A nanobody against a YchJ family protein

The target is a YchJ family protein from Pedobacter chitinilyticus, and the sequence used here may represent one domain of it. The site spans a helical stretch, neighbouring strands and loops, and the histidine-rich end of the chain.

Target sequence: MICSCSSGKPYAQCCEVYHLKEALPQSAELLMRSRYSAYALHLIDYLWDTTHPAKRQLYNKVDMAQWARANHWLKLEIVSAKKHVVEFKAYYQKGLQQYVHHERSQFKKEKEQWYYFSGDHFH

Starting nanobody: QVQLVESVGGLVQPGDSLRLSCAASGPNFDDYNFAWFRQVPGKEREFVSHIRKNGRKAYADSVEGRFTISRDSAKRTVYLQMNTLAPEDTAAYYCAADESDPPWYFESGVYDSWGQGTLVTVSS

Here is the predicted structure of the unmutated complex.
């Protein structure tokens, strides 16, 4: 099965190793791809665990689950990827309507582990 | 599309309370989530508080315990009760609305609709 992160690789050879905690993403981009795939697979604990601890309490797992399940995730496009900043477009469908979530996201590395920190959203 | 108008802010003393209101005009008030943000000149807008259409609330750490957000469907109005105000609370306060209900409600980029803002000054 091709990975939903749009890498073109099989899931077992892409995001699954991160979701099973057999490896840690080694870049902000790899973390972003694994988080997109986690939304598509409804892996809420993974999304929670990869959110930076300083920001985590602003989220609610029930809300994250509701959002992930309410949308059909179509593809991920990486617009640019730098060490700490990834700009992406996430394509999804809600009912019969298609949407694009365009975000420039900040990532932080703490003790060799990357975390999602914040994002600037485009309209 | 909802239009948002904040109440007049004010100049207050440390320890004072102030209540802001945000009148929402347009259809489907009950379909919106609302938030308050604030901005000090030269800085980015800072998340203050959020209230979902189902009534659930969230607050920034800096205001939790002092500020209370609420909504009134009959009056089509959102409120921010600000207690125990300190000089650090001095800012332009903005009301914002969205329908999409994403989990990152605290990011200003989520919101398509904004009020023009109202100044709250807490003397030092």
């Amino acid at each position: 099965m091709i990975c939903s992160c749009s890498s073109g690789k099989p899931y077992a050879q892409c995001c699954e190793v991160y979701h099973l905690k057999e490896a840690l993403p080694q870049s902000a981009e790899l973390l972003m791809r694994s988080r997109y795939s986690a939304y598509a697979l409804h892996l809420i604990d993974y999304l929670w665990d990869t959110t930076h601890p300083a920001k985590r309490q602003l989220y609610n797992k029930v809300d994250m689950a509701q959002w992930a399940r309410a949308n059909h995730w179509l593809k991920l496009e990486i617009v640019s990827a730098k060490k700490h900043v990834v700009e992406f477009k996430a394509y999804y469908q809600k009912g019969l309507q298609q949407y694009v979530h365009h975000e420039r996201s900040q990532f932080k590395k703490e003790k060799e582990q990357w975390y999602y920190f914040s994002g600037d959203h485009f309209h | 599309q909802v239009q948002l108008v904040e109440s007049v802010g004010g100049l207050v003393q440390p320890g004072d309370s102030l209540r802001l209101s945000c009148a929402a005009s347009g259809p489907n008030f009950d379909d919106y989530n609302f938030a308050w943000f604030r901005q000090v000149p030269g800085k980015e807008r800072e998340f203050v508080s959020h209230i979902r259409k189902n009534g659930r609330k969230a607050y920034a750490d800096s205001v939790e315990g002092r500020f209370t957000i609420s909504r009134d469907s009959a009056k089509r109005t959102v409120y921010l009760q600000m207690n125990t105000l300190a000089p650090e609370d001095t800012a332009a306060y903005y009301c914002a609305a969205d329908e999409s209900d994403p989990p990152w409600y605290f990011e200003s980029g989520v919101y398509d609709s904004w009020g023009q803002g109202t100044l709250v000054t807490v003397s030092s």

All structures and binding outcomes here are computed, not measured. Residues are numbered sequentially along each chain, not by an antibody scheme.

In the starting design, R52 and R56 in the binder's CDR2 form salt bridges with target D63. CDR3 supplies the other contacts, laying prolines and aromatic rings against target L58, Y59, M64 and W67, and reaching target H101, G119, H121 and H123. Each candidate is made from the best design so far, called the incumbent, and compared with it.

1. The first change is F106->D in CDR3, where the phenylalanine rests against target L58 and Y59. Judged against the incumbent, this candidate's predicted hold on the target is looser. No reliable bound arrangement emerges, so the aspartate's contacts are unknown. With the loop as it stands, a small charged group may not make up for the ring's hydrophobic contact. The starting design remains the incumbent.

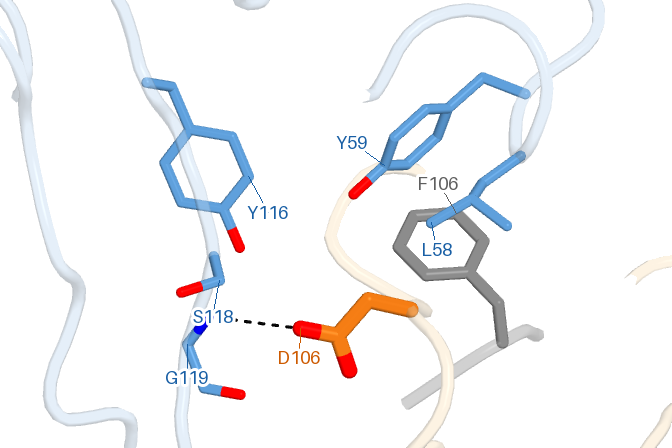
F106->D is shown with target L58, Y59 and Y116, with the old side chain in gray, the new one in orange and target residues in blue. Throughout, dashed lines are the polar contacts of just the one model drawn; the text goes by what most predictions agree on, which may be fewer bonds.

2. G109->H adds a side chain at a CDR3 glycine whose backbone hydrogen-bonds to target H123. In this candidate, recognition of the target is predicted to be poorer than in the incumbent. The complex is too uncertain to assign contacts. One possibility is that a rigid ring close to the backbone fits badly beside the target's histidines. The change is dropped.

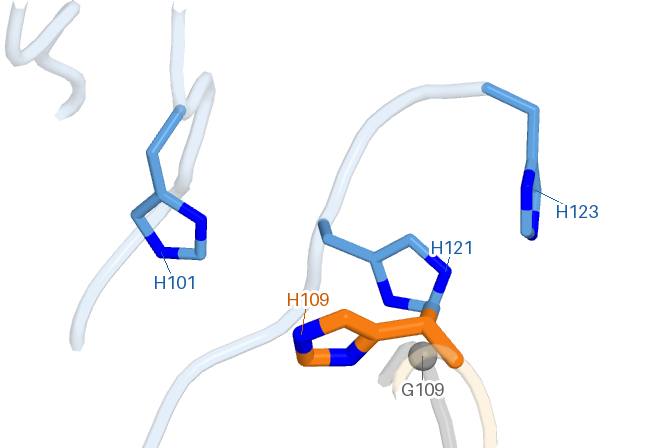
G109->H is shown with target H101, H121 and H123.

3. G109->R puts a long, positive side chain on the same glycine, the backbone partner of target H123. Modeling suggests that the binder roughly retains its affinity. The arginine forms a salt bridge with target E103, hydrogen-bonds to Y116 and the G119 backbone, and lies along G119, D120 and H121. Its own backbone now bonds to target H121. However, binder W104 and E107 lose their packing against that histidine, so gains and losses may cancel. The incumbent stays.

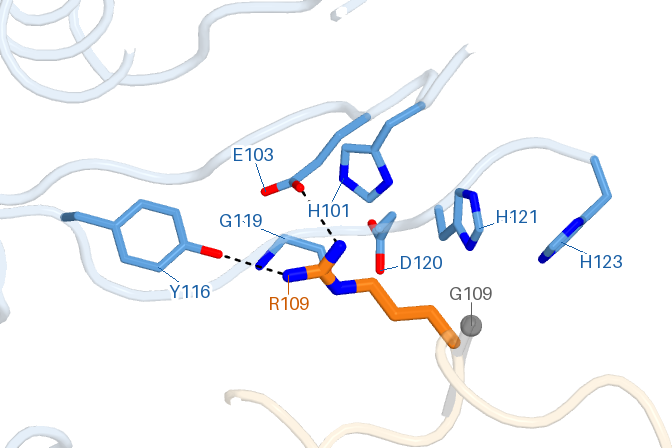
G109->R is shown with target E103, Y116, G119, D120, H121 and H123.

4. Here P103->D is examined, replacing a CDR3 proline that nestles against target Y59, M64 and W67. Predicted binding is diminished by it. The candidate cannot be placed on the target with confidence. Aromatic and methionine side chains probably make poor surroundings for a carboxylate, and removing the proline may also loosen the loop. P103 is kept.

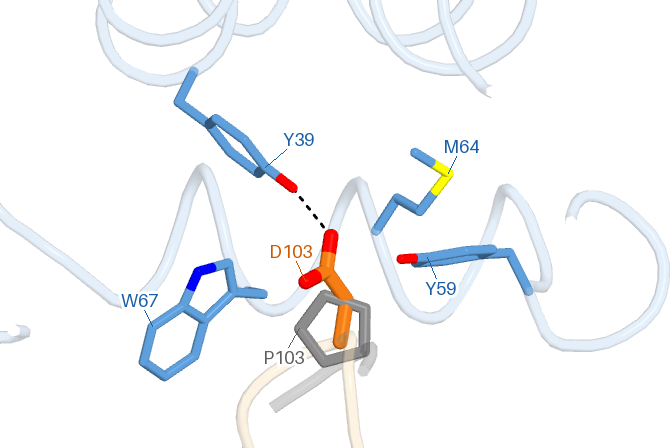
P103->D is shown with target Y39, Y59, M64 and W67.

5. R52->S shortens a CDR2 arginine that both lies against target D63 and pairs with its charge. Set beside the incumbent, the candidate is expected to bind more weakly. There is no dependable structure to inspect, but serine is uncharged and probably too short to reach the aspartate or fill the vacated space. The change is not carried forward.

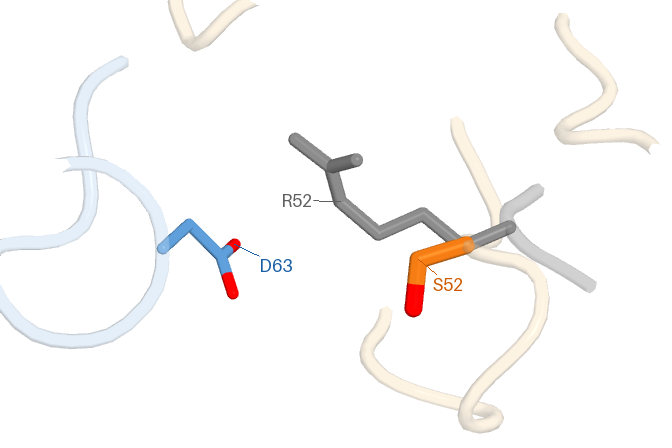
R52->S is shown with target D63.

6. G109->Y places a large aromatic side chain at the CDR3 glycine that bonds to target H123 through its backbone. Judged against the incumbent, the candidate's modeled grip is looser. Its position on the target is unresolved. Since histidine also does worse while arginine is tolerated, the difficulty seems to lie in ring shape more than in size. G109 stays.

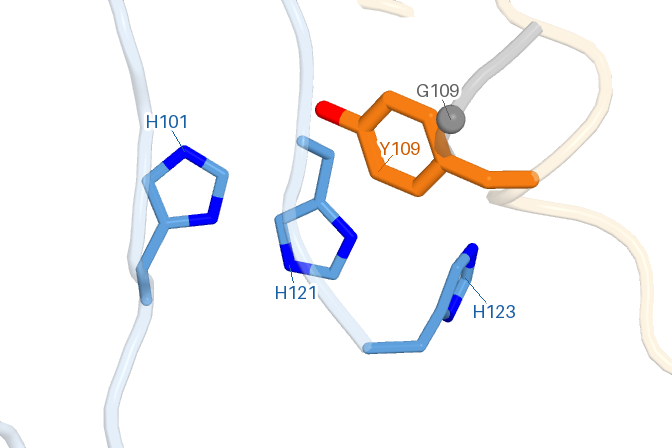
G109->Y is shown with target H101, H121 and H123.

7. R56->K exchanges one positive residue for another in CDR2, where the arginine makes a salt bridge with target D63. Computed recognition of the target is poorer than in the incumbent. No trustworthy contacts can be read for the lysine. Charge alone appears insufficient here, perhaps because arginine reaches farther and its flat guanidinium group can offer a carboxylate paired hydrogen bonds. The change is set aside.

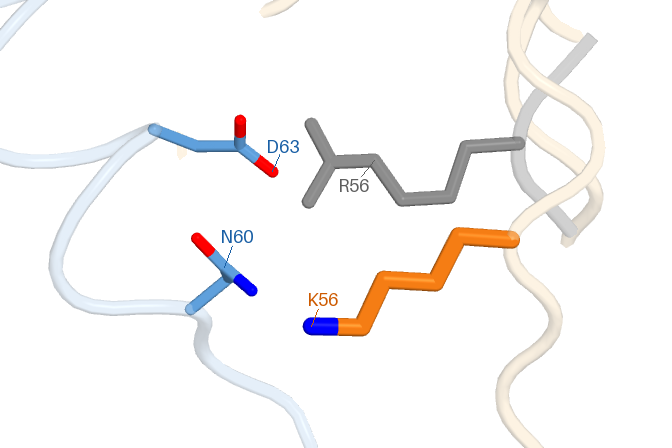
R56->K is shown with target N60 and D63.

8. R52->H substitutes an imidazole ring for the CDR2 arginine that leans on target D63 and forms a salt bridge with it. Modeling suggests that affinity stays about level. The histidine only grazes D63, so a salt bridge from this position appears dispensable. Given the result with serine, what matters may be enough bulk to fill the space or support nearby binder residues. The incumbent is retained.

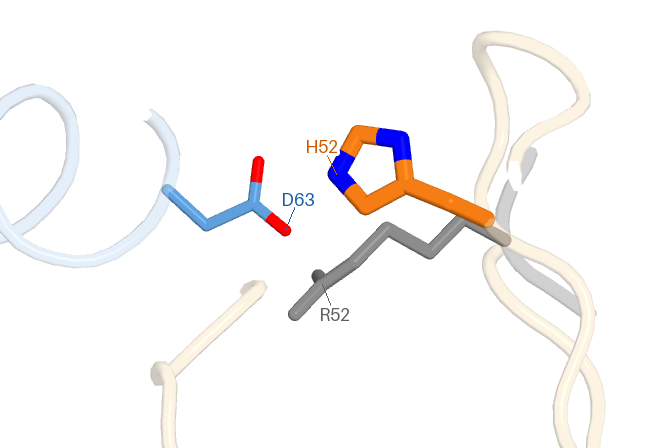
R52->H is shown with target D63.

9. G109->K introduces a flexible, positive side chain in CDR3, where glycine offers a backbone hydrogen bond to target H123. Predicted binding is essentially unaffected by it. The lysine runs along target H121 and hydrogen-bonds to its backbone. Elsewhere, binder R56 gains contact with target N60 and V62, while binder P103 loses contact with target Y59. Like arginine, lysine seems able to bend into space that rings cannot use, though without net benefit. It is not adopted.

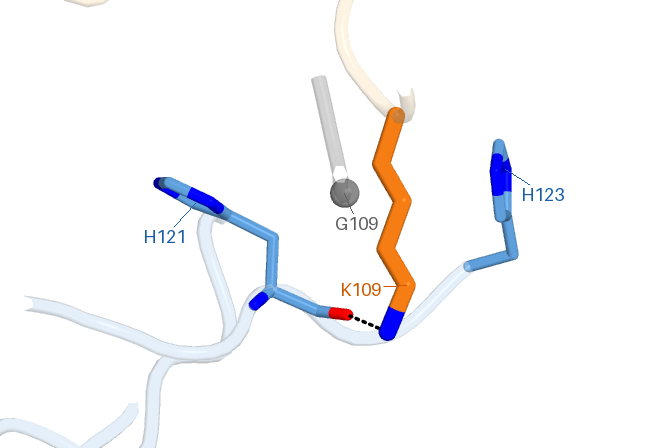
G109->K is shown with target H121 and H123.

10. R56->E reverses the charge of a CDR2 residue paired with target D63. Of candidate and incumbent, the candidate is predicted to bind more weakly. The modeling does not settle on a convincing complex. Glutamate cannot keep the salt bridge and would probably repel the aspartate, although the lysine result suggests that losing arginine is costly in itself. R56 is kept.

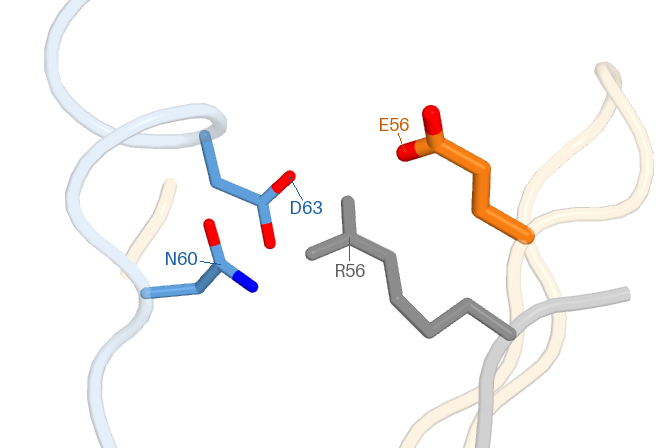
R56->E is shown with target N60 and D63.

11. R56->Y offers a neutral aromatic side chain in place of the same salt-bridge partner of target D63. Against the incumbent, this candidate's computed hold is looser. Where the tyrosine would sit is uncertain. Its bulk and hydroxyl group apparently cannot stand in for arginine's combination of charge and shape. The incumbent is unchanged.

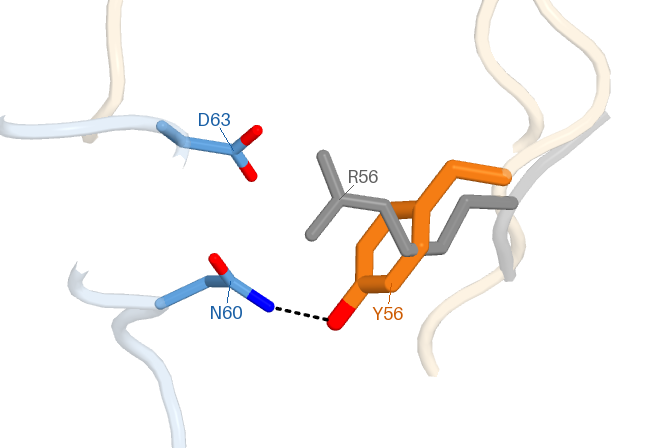
R56->Y is shown with target N60 and D63.

12. W104->V shrinks a CDR3 tryptophan that presses against target W67, H101 and H121 and also hydrogen-bonds to H121. In this candidate, expected recognition of the target falls below the incumbent's. No clear binding mode is found. Valine has neither the broad ring surface nor the side-chain hydrogen-bond donor, and either loss could account for the result. W104 stays.

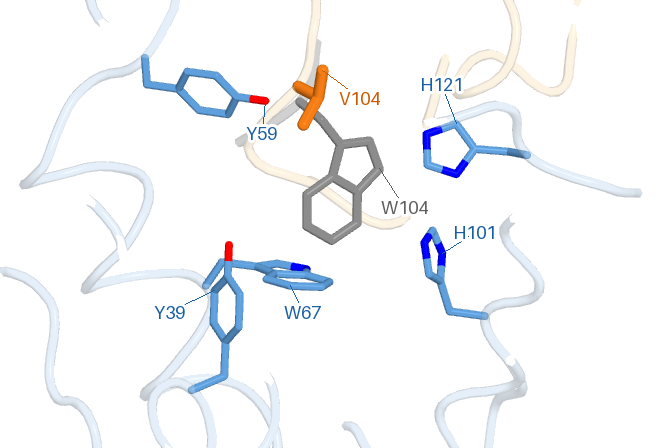
W104->V is shown with target Y39, Y59, W67, H101 and H121.

13. R56->N puts a short, neutral amide where the CDR2 arginine pairs with target D63. Modeling suggests that the binder loses affinity. The resulting geometry is too doubtful to interpret. Asparagine can donate hydrogen bonds but lacks reach and charge, and together with lysine, glutamate and tyrosine it points to a specific preference for arginine. The change is discarded.

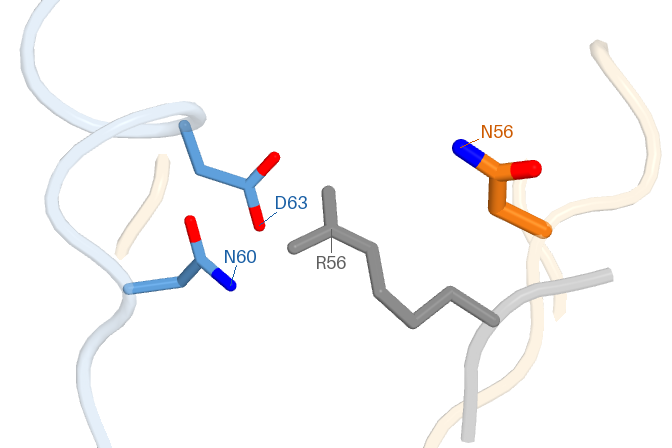
R56->N is shown with target N60 and D63.

14. Here P102->N is examined, replacing a CDR3 proline that sits against target W67. Predicted binding is greatly enhanced by it. The asparagine merely brushes target W67 and H101, so its own contacts do not explain the gain. Elsewhere, binder D101 forms a salt bridge with target K94, and binder R56 gains contact with target N60. On the other hand, binder K53 comes close to the like charge of target K94, and binder P103 loses its packing against target Y59. Releasing the proline's backbone constraint may let CDR3 settle more favorably. This candidate becomes the incumbent.

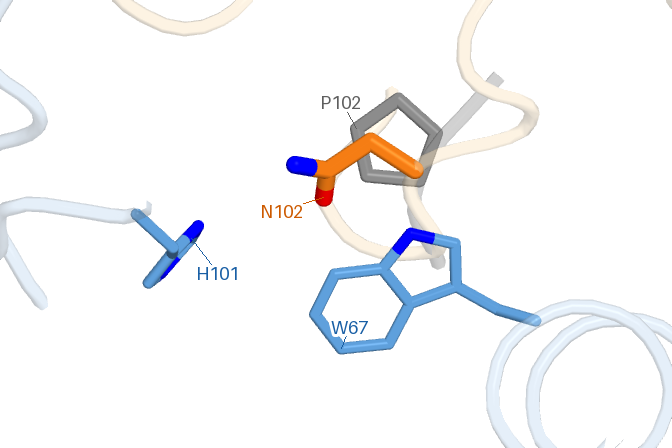
P102->N is shown with target W67 and H101.

15. F106->D is now made in the design carrying N102, again replacing a CDR3 ring that contacts target L58 and Y59. Compared with the incumbent, the candidate is predicted to bind more tightly. The aspartate stays against both residues, hydrogen-bonds to Y59 and forms a salt bridge with target K55. Binder framework residue F47 gains contact with target L58, binder N102 with target W67, and binder P103 with target D63. Target K94 loses both its salt bridge with binder D101 and its unfavorable closeness to binder K53, and a hydrogen bond between binder W104 and target Y59 disappears. Since the same change does worse in the starting design, N102 plausibly allows a loop shape in which the carboxylate finds polar partners. The change is kept.

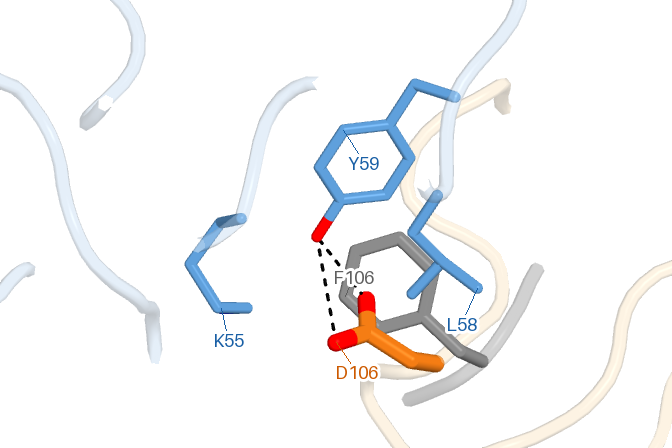
F106->D is shown with target K55, L58 and Y59.

The best design overall carries P102->N and F106->D. It is predicted to bind far better than the starting nanobody, although its modeled interface is only moderately certain.

Final nanobody: QVQLVESVGGLVQPGDSLRLSCAASGPNFDDYNFAWFRQVPGKEREFVSHIRKNGRKAYADSVEGRFTISRDSAKRTVYLQMNTLAPEDTAAYYCAADESDNPWYDESGVYDSWGQGTLVTVSS

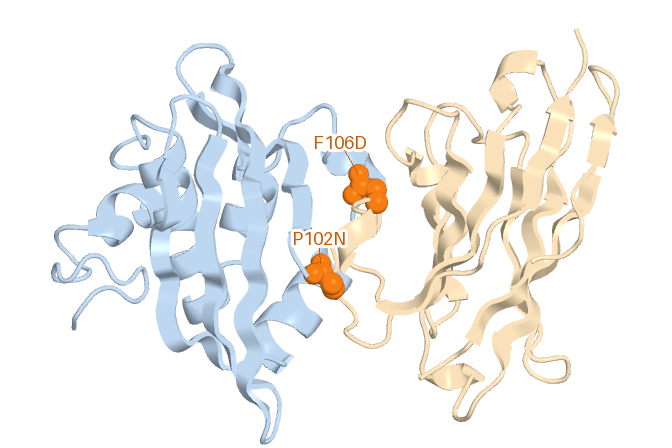
The whole final complex is shown with the target in pale blue, the binder in pale orange and the side chains from P102->N and F106->D as orange spheres.

The predictions favor an interface carried mainly by CDR3, with CDR2 holding target D63. In CDR2, they favor arginine at 56 over every replacement tried, even lysine. Binder position 52 accepts arginine or histidine, but does worse with serine.

In CDR3, they favor proline at 103, against target M64 and W67, and tryptophan at 104. In the final model, that tryptophan sits among target Y39, Y59, M64 and Y116 and hydrogen-bonds to Y39. Binder Y105 bonds to the target's L58 backbone, and binder E107 to target Y116, H121 and the G119 backbone, despite lying near the like charge of target E103. Neither of these two binder positions is varied, so their preferences are untested.

Asparagine is favored over proline at binder position 102, and with it in place, aspartate is favored at 106, facing target K55 and Y59. Glycine suffices at binder position 109, where long positive side chains are tolerated without gain. The predictions argue against rings at 109, aspartate at 103, a small side chain such as valine at 104, and aspartate at 106 while 102 is still proline.